Target, molybdopterin synthase sulfur carrier subunit (Planctomycetia): MATIFIPAQLRTLTAGIEQLEMDVHNVREVIDQLEQRFPGIRDRLCQQDQISPSLQISIDSVITSRGMIAKIQPNSEVHFIPAIAGG
Starting binder, a nanobody: QVQLQESGGGLVQAGDSLRLSCTTSGSIFSYDVFGWFRQAPGEEREFGASIDKDGGTDYADSVKGRFTISRDNAKNTVYLQMNSLKAEDTAVYYCAAFSLIIRRGDPSDYYWGQGTQVTVSS

Structure prediction before any mutation:
Amino acid sequence: MATIFIPAQLRTLTAGIEQLEMDVHNVREVIDQLEQRFPGIRDRLCQQDQISPSLQISIDSVITSRGMIAKIQPNSEVHFIPAIAGG
Amino acid sequence: QVQLQESGGGLVQAGDSLRLSCTTSGSIFSYDVFGWFRQAPGEEREFGASIDKDGGTDYADSVKGRFTISRDNAKNTVYLQMNSLKAEDTAVYYCAAFSLIIRRGDPSDYYWGQGTQVTVSS
């Protein structure tokens, strides 16, 4: 089970839930599972079927640029992190 | 299957109070988090209040201090007490239940109610 951490700015959509455990294989599956439970969260996480430019994804403490297809291993920790725009 | 049934909605005046109830038809009350969400016409569904199985609560800033969530385990019911209602509180209110562990092949980790209309006239 991967552990999915919800960023603070999105916890108003997740009933205050800060983390979830999920049986998922990639970031797209994470987003699909979140949307099923919390309608509207995909629009905050994604823009046009890509990860929102306002966010970065960390998998096991490593920032990935692979977006929706980034693979998730069993027992991975996944964070959605506010991106620092423009540097 | 388990169902959530909201009740207690209606038409009230600004400044009034209203109490919503959410009753489960099975053992869903053992879920990790119950929440009340609301959706105004033309807007996205938004979080209002939640209560976990240990009684911990959380509220959206827009309702904090006016709304109170509570649960009665003996009645399998979650309540939302809404005080000092405003026209901006007009929405369909949904009860929902969530597990914090989402297993492949087990679709019973969340449920949404059908919704109850609350209308606050000024």
């Amino acid at each position: 089970m991967a552990t999915i951490f919800i960023p603070a700015q999105l916890r108003t959509l997740t009933a205050g839930i800060e983390q979830l455990e999920m049986d998922v294989h990639n970031v797209r599956e994470v987003i699909d599972q979140l949307e099923q439970r919390f309608p509207g969260i995909r629009d905050r996480l994604c823009q046009q079927d890509q990860i929102s430019p306002s966010l970065q994804i960390s998998i096991d403490s490593v920032i990935t640029s692979r977006g929706m297809i980034a693979k998730i291993q069993p027992n991975s920790e996944v964070h959605f992190i506010p991106a620092i725009a423009g540097g | 299957q388990v169902q959530l049934q909201e009740s207690g909605g209606g038409l009230v005046q600004a400044g009034d109070s209203l109490r919503l109830s959410c009753t489960t038809s099975g053992s869903i009350f053992s879920y990790d988090v119950f929440g009340w969400f609301r959706q105004a016409p033309g807007e996205e569904r938004e979080f209002g209040a939640s209560i976990d199985k240990d009684g911990g609560t959380d509220y959206a800033d827009s309702v904090k201090g006016r709304f109170t969530i509570s649960r009665d385990n003996a009645k399998n019911t979650v309540y939302l007490q809404m005080n000092s209602l405003k026209a901006e509180d007009t929405a369909v209110y949904y009860c929902a239940a969530f597990s914090l562990i989402i297993r492949r092949g087990d679709p019973s980790d969340y449920y949404w109610g059908q919704g109850t209309q609350v209308t606050v006239s000024s």

Every structure and every binding outcome on this page was computed; nothing here was measured in an assay. Residues are numbered sequentially along each chain.

## Ser50Gly

Introducing Ser50Gly into the binder sharply decreased its predicted affinity for the target. Ser50 sat in CDR2, where its side chain hydrogen-bonded to the backbone of the target's Ala15 and also rested against that residue. Glycine has no side chain to do either job, which probably contributed to the loss. The model found no reliable placement for this mutant, so there were no new contacts to compare. The starting binder remained the current lead.

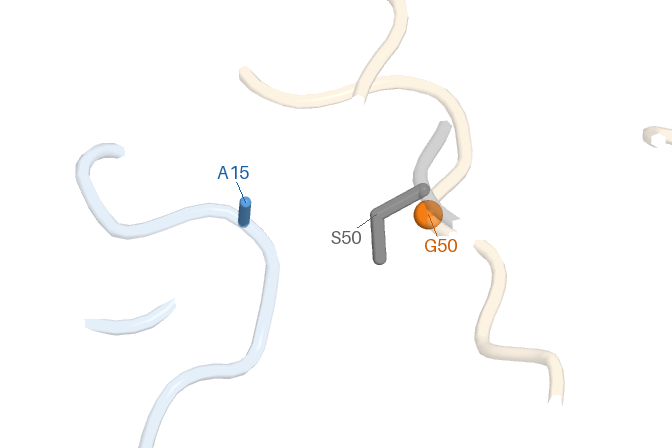
Close-up of Ser50Gly near the target's Ala15, with the old side chain in gray, the new one in orange and target residues in blue. The close-ups each come from a single predicted structure, whose polar contacts are dashed; only those that persist from model to model count as bonds in the text.

## Ile102His/Asp109Glu

Against the current lead, the Ile102His/Asp109Glu mutant lost heavily on predicted affinity. Both positions were in CDR3. Ile102 packed against the target's Met22 and Arg37, while its backbone paired with Glu21 and Asp23. Asp109 formed a salt bridge with the target's Arg37. Glutamate kept the negative charge on a longer side chain, whereas histidine put a polar ring where a greasy side chain had been. That loss of nonpolar character may have hurt, but the two changes were made together and the mutant's pose was too uncertain to separate them. Neither was kept.

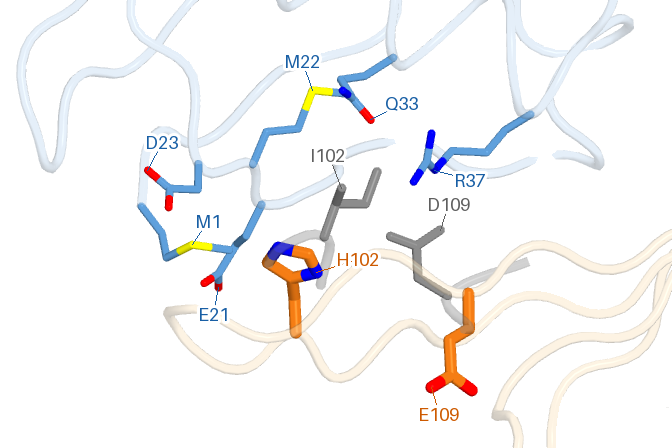
Close-up of Ile102His/Asp109Glu laid onto the earlier design's pose, with the target's Met1, Glu21, Met22, Asp23, Gln33 and Arg37.

## Arg104Ile/Tyr110Met

As for Arg104Ile/Tyr110Met, the binder ended up with much worse predicted binding. In CDR3, Arg104 had formed a salt bridge with the target's Glu29 and hydrogen bonds to His25 and to the backbone of Asp23. Isoleucine could only pack, against Asp23, Val24, Glu29 and Gln33. Tyr110 had lain against the target's Gln36 and Arg37; methionine kept only the Gln36 contact. Losing the positive charge opposite Glu29 was a likely cost, though the paired change at 110 leaves its share unclear. Both changes were dropped.

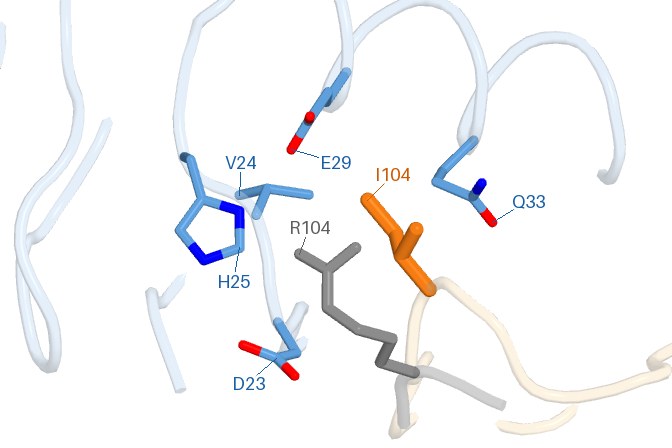
Close-up of Arg104Ile with the target's Asp23, Val24, His25, Glu29 and Gln33.

## Tyr110Ile

Introducing Tyr110Ile into the binder greatly decreased its predicted affinity for the target. This tested position 110 alone. Isoleucine still packed against the target's Arg37 but no longer reached Gln36. Elsewhere, the framework residue Trp112 lost its hydrogen bond to the backbone of Arg37, and Phe37 and Phe47 gave up packing against Ala15 and Thr12, respectively. A smaller side chain with no polar group seemed a poor substitute for tyrosine here. The current lead was still the starting binder.

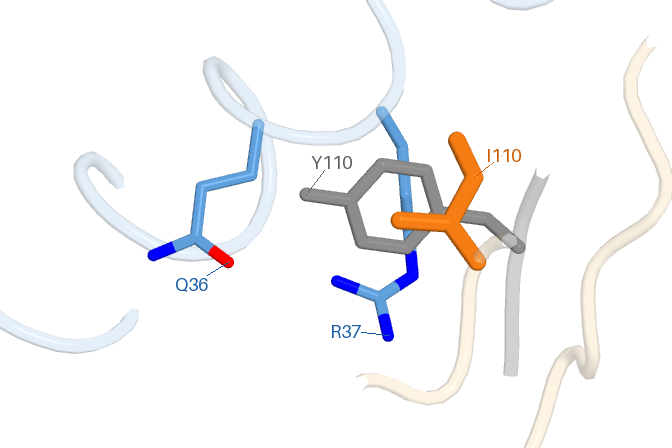
Close-up of Tyr110Ile with the target's Gln36 and Arg37.

## Leu100Glu

Against the current lead, the Leu100Glu mutant lost on predicted affinity by a wide margin. Leu100, in CDR3, packed against the target's Ile17 and Leu20, and its backbone paired with that of Glu21. Glutamate placed a negative charge beside those two nonpolar residues, a plausible reason for the drop. No dependable pose emerged, so its actual contacts are unknown. Leucine stayed.

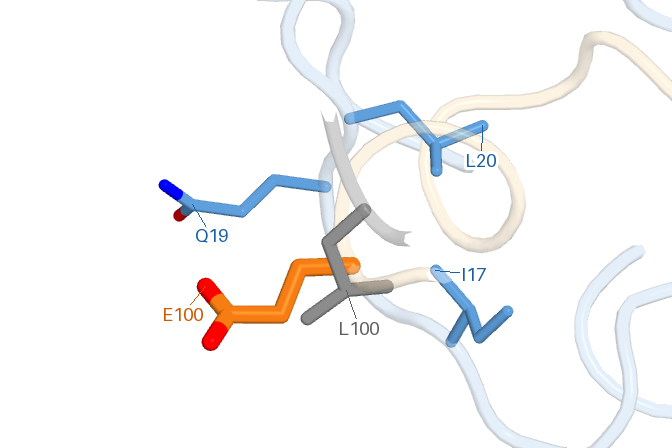
Close-up of Leu100Glu laid onto the earlier design's pose, with the target's Ile17, Gln19 and Leu20.

## Leu100Lys

As for Leu100Lys, the binder ended up binding far worse in the prediction. The change swapped the same leucine for a positively charged side chain, and again the model could not place the mutant with confidence. Since glutamate had fared just as badly, the likely problem was charge of either sign next to the target's Ile17 and Leu20. The lead was unchanged.

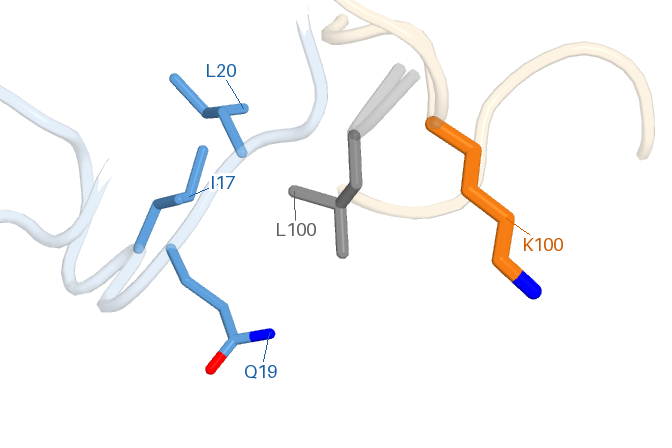
Close-up of Leu100Lys laid onto the earlier design's pose, with the target's Ile17, Gln19 and Leu20.

## Ile101Arg

Introducing Ile101Arg into the binder left its predicted affinity for the target about the same. Ile101, in CDR3, had made only marginal contact with the target's Met1 and Glu21. Arginine packed against both and formed a salt bridge with Glu21, and Asp58 in CDR2 came to rest against Gly16. The extra contacts brought no clear predicted gain, perhaps because a salt bridge at an exposed edge adds little. The change was not carried forward.

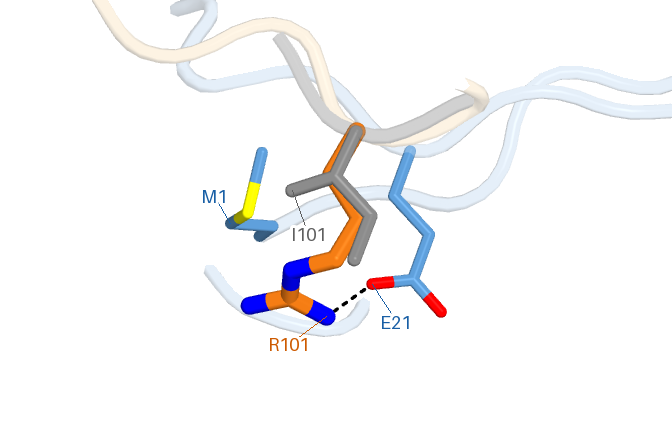
Close-up of Ile101Arg with the target's Met1 and Glu21.

## Leu100Thr

Against the current lead, the Leu100Thr mutant won on predicted affinity. Threonine kept everything leucine had done: packing against the target's Ile17 and Leu20, and backbone pairing with Glu21. The one new contact came from Arg103, which now packed against Met1. Threonine is smaller than leucine and, unlike glutamate or lysine, uncharged, so it may simply have fitted this spot more easily; the contacts alone don't explain the gain. Leu100Thr was carried forward, and this mutant became the current lead.

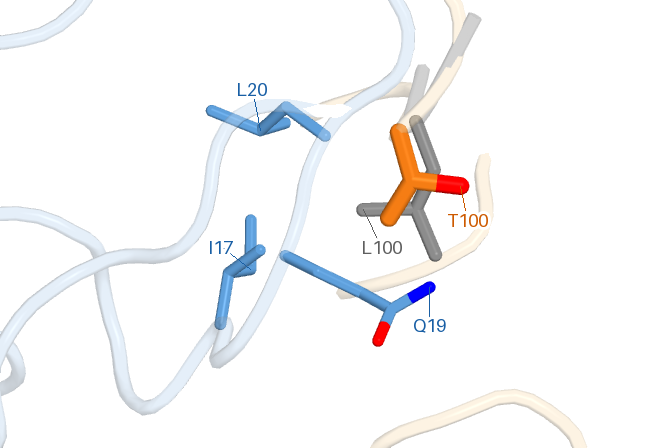
Close-up of Leu100Thr with the target's Ile17, Gln19 and Leu20.

## Ile102Val/Tyr110His

As for Ile102Val/Tyr110His, the binder ended up with far weaker predicted binding. In the new lead, Ile102 packed against the target's Leu20, Met22, Gln33 and Arg37. The slightly shorter valine lost Leu20 but kept the rest, along with the backbone pairing to Glu21 and Asp23. Histidine matched all of tyrosine's contacts, including a hydrogen bond to the backbone of Gln36. So small a difference in contacts doesn't account for so large a drop, and the pair can't be untangled. Both original residues were retained.

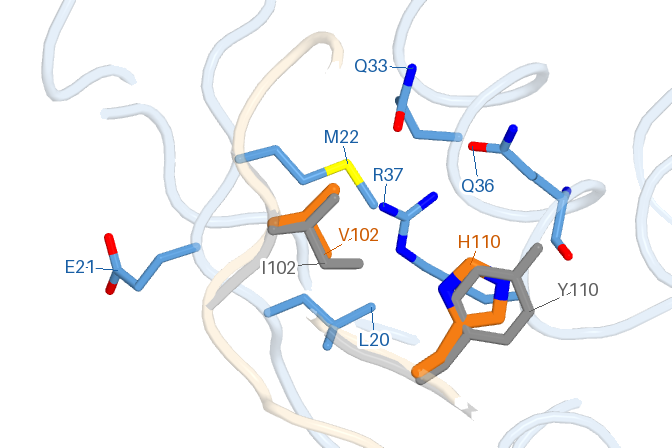
Close-up of Ile102Val/Tyr110His with the target's Leu20, Glu21, Met22, Gln33, Gln36 and Arg37.

## Thr100Phe/Ile101Lys

Introducing Thr100Phe/Ile101Lys into the binder markedly decreased its predicted affinity for the target. Thr100 was packing against the target's Ile17 and Leu20 and pairing through its backbone with Glu21; Ile101 was touching Met1. Phenylalanine is much bulkier than threonine and may have been too large for the space, but lysine arrived at the same time, and the model gave no trustworthy pose to show which change did the harm. The lead kept Thr100 and Ile101.

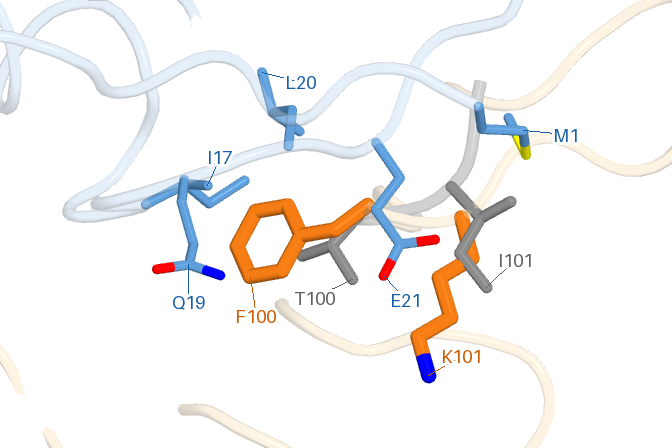
Close-up of Thr100Phe/Ile101Lys laid onto the earlier design's pose, with the target's Met1, Ile17, Gln19, Leu20 and Glu21.

## Phe98Glu

Against the current lead, the Phe98Glu mutant lost badly on predicted affinity. Phe98, at the start of CDR3, packed against the target's Ala15 and Phe38. Glutamate replaced a large nonpolar ring with a charged side chain, ill suited to those nonpolar neighbors, which probably explains much of the loss. The mutant's position on the target was left unresolved. Phe98 was kept.

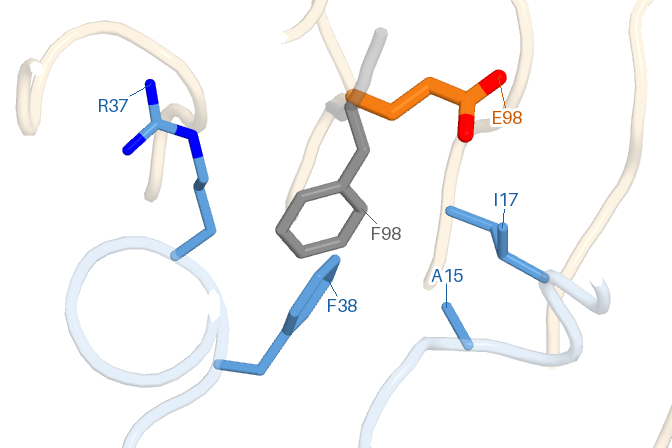
Close-up of Phe98Glu laid onto the earlier design's pose, with the target's Ala15, Ile17, Arg37 and Phe38.

## Ile102Tyr/Tyr110Trp

As for Ile102Tyr/Tyr110Trp, the binder ended up binding much worse by prediction. Both changes brought larger aromatic rings into CDR3: one where Ile102 packed against the target's Leu20, Met22, Gln33 and Arg37, the other where Tyr110 met Gln36 and Arg37. Added bulk on an already close-fitting surface was a possible cause. With two changes and no settled pose, blame could not be assigned to either. The lead stood.

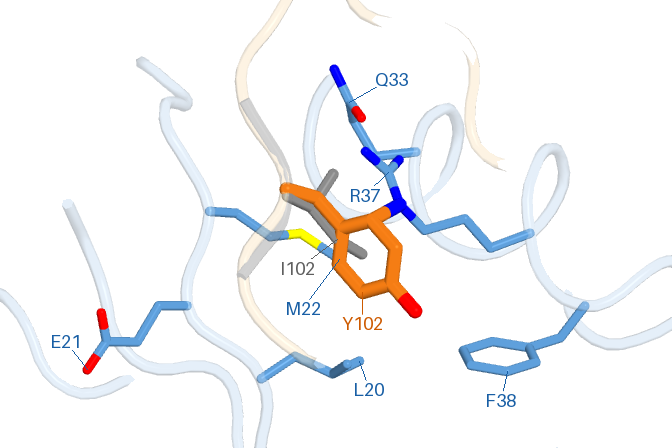
Close-up of Ile102Tyr with the target's Leu20, Glu21, Met22, Gln33, Arg37 and Phe38.

## Ser99Val

Introducing Ser99Val into the binder strongly decreased its predicted affinity for the target. Ser99, in CDR3, had only grazed the target's Leu20, and valine made no lasting contact at all. Yet the whole binder shifted on the target, and both Ile101 and Arg103 lost their packing against Met1. The contacts at position 99 don't explain so large an effect; the serine may have mattered more for the loop than for the target. It was retained.

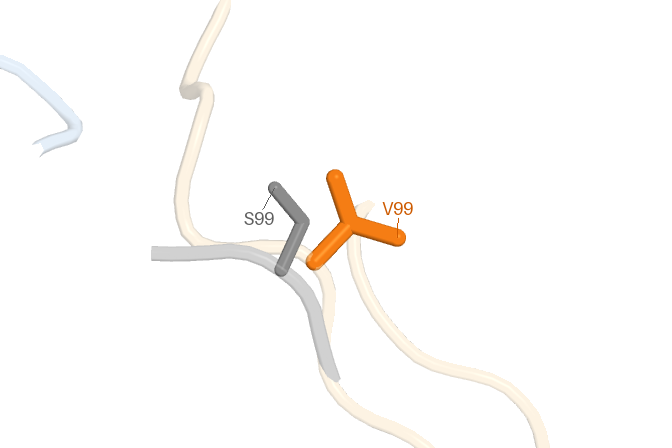
Close-up of Ser99Val, with the old binder laid onto the new pose and no target residue close enough to be drawn.

## Asp58Phe

Against the current lead, the Asp58Phe mutant won on predicted affinity. Asp58, in CDR2, had barely met the target's Gly16. Phenylalanine packed against Arg11, Thr12 and Gly16, turning a nearly idle position into a real part of the interface. Its larger, aromatic surface was the likely reason for the gain. Asp58Phe joined Leu100Thr in the new lead.

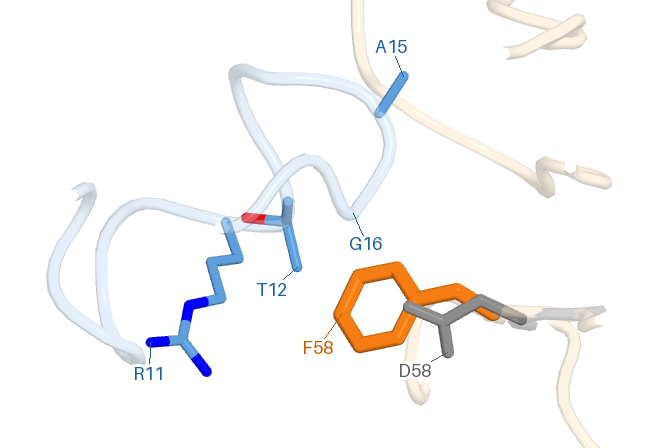
Close-up of Asp58Phe with the target's Arg11, Thr12, Ala15 and Gly16.

## Asp52Arg/Tyr110Gln

As for Asp52Arg/Tyr110Gln, the binder ended up with better predicted binding. Position 52, in CDR2, made no steady contact with the target before or after. At 110, tyrosine's packing against the target's Gln36 and Arg37 gave way to glutamine, which packed against Arg37 and hydrogen-bonded to its backbone. The backbones of Arg103 and Asp106 also gained hydrogen bonds to Arg37, while Ile102 lost its backbone pairing with Asp23 and Arg104 its hydrogen bond to His25. Glutamine's polar side chain may have helped, but the changes were not tested apart. Both went into the new lead.

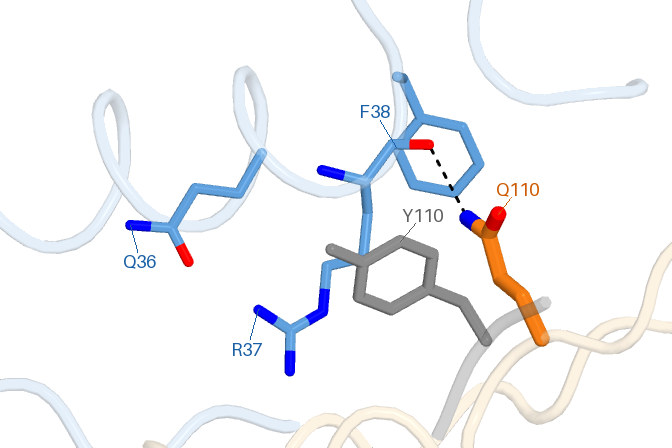
Close-up of Tyr110Gln with the target's Gln36, Arg37 and Phe38.

## Asp109Tyr/Gln110Phe

Introducing Asp109Tyr/Gln110Phe into the binder severely decreased its predicted affinity for the target. Asp109 had held the target's Arg37 through a salt bridge; tyrosine, with no negative charge, made no steady contact. Phenylalanine at 110 could not replace glutamine's hydrogen bond to the backbone of Arg37 and packed against Gln36 instead. Losing these polar contacts with Arg37 was a likely cause, though each change's share is unknown. The lead kept Asp109 and Gln110.

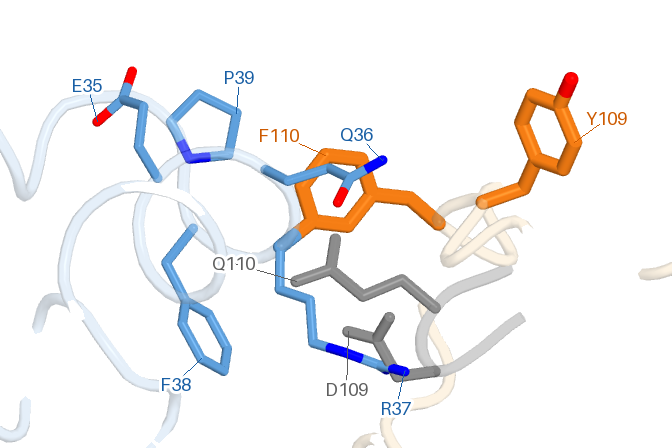
Close-up of Asp109Tyr/Gln110Phe, with the old binder laid onto the new pose and the target's Glu35, Gln36, Arg37, Phe38 and Pro39.

## Arg52Asn

Against the current lead, the Arg52Asn mutant roughly tied on predicted affinity. Neither arginine nor asparagine at this CDR2 position made steady contact with the target, which fits the lack of effect. Arginine's positive charge therefore seemed unnecessary, although this did not reveal what replacing the original aspartate had contributed. Arg52 stayed in the lead.

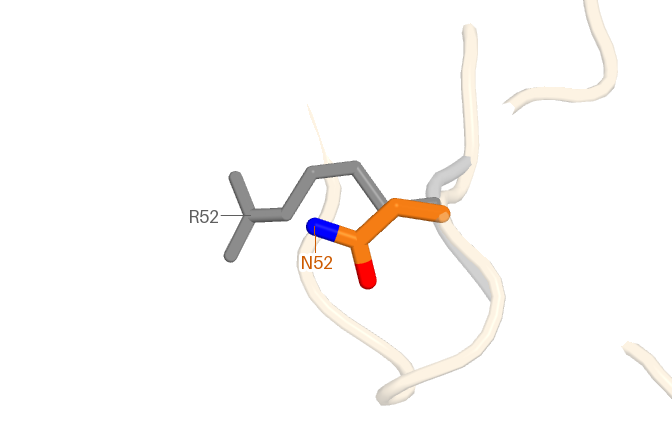
Close-up of Arg52Asn, with no target residue close enough to be drawn.

## Phe98Glu in the later lead

As for Phe98Glu, now tried in the later lead, the binder ended up binding far worse in the prediction. Phe98 was packing against the target's Ala15, Ile17 and Phe38. This time the mutant's pose could be read: glutamate formed a salt bridge with Arg37 but lost all that nonpolar packing, and the backbones of Arg103 and Asp106 lost their hydrogen bonds to Arg37. One new charge pair apparently could not make up for the missing ring. Phe98 remained.

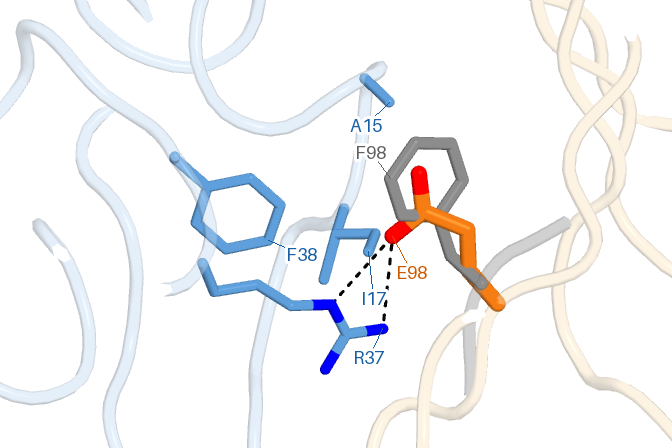
Close-up of Phe98Glu in the later lead, with the target's Ala15, Ile17, Arg37 and Phe38.

## The best design

The best design carried Leu100Thr, Asp58Phe, Asp52Arg and Tyr110Gln, and was predicted to bind far better than the starting nanobody.

Final binder: QVQLQESGGGLVQAGDSLRLSCTTSGSIFSYDVFGWFRQAPGEEREFGASIRKDGGTFYADSVKGRFTISRDNAKNTVYLQMNSLKAEDTAVYYCAAFSTIIRRGDPSDQYWGQGTQVTVSS

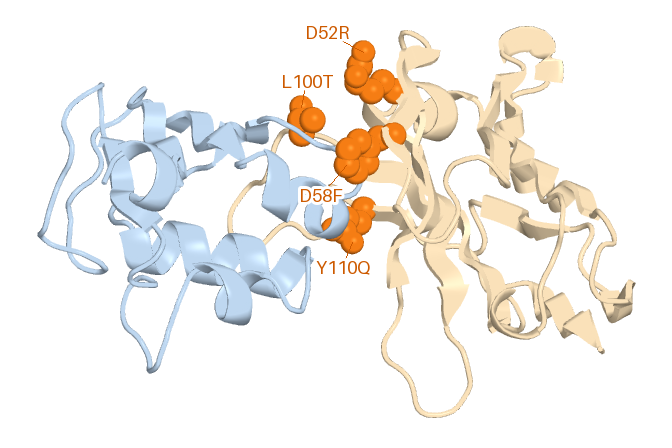
The whole final complex, with the target in pale blue, the binder in pale orange and the side chains that differ from the start as orange spheres.

## What this target wants from a binder

The predictions favor a large nonpolar ring at position 98, against the target's Ala15, Ile17 and Phe38; glutamate failed there in two different leads. They also favor an aromatic side chain at 58, where phenylalanine covered Arg11, Thr12 and Gly16, and serine at 50, whose side chain bonded to the backbone of Ala15.

Position 100 favored a small, uncharged side chain beside Ile17 and Leu20. Threonine beat leucine, and either charge was harmful; phenylalanine also failed, but only alongside another change. Serine at 99 is best left alone, even though it hardly met the target.

Around the target's Arg37, the predictions favor aspartate at 109 for its negative charge and glutamine at 110 for its hydrogen bond. Isoleucine at 110 failed on its own. The other evidence at both positions came from paired changes, so it is weaker. The same caution applies to keeping isoleucine at 102, for nonpolar packing near Leu20 and Met22, and arginine at 104, for its salt bridge with Glu29.

Positions 101 and 52 looked more forgiving: arginine at 101 changed little, as did asparagine in place of arginine at 52. Overall, the predictions advise against putting charge into the nonpolar patch, and against counting on a new salt bridge to repay lost packing.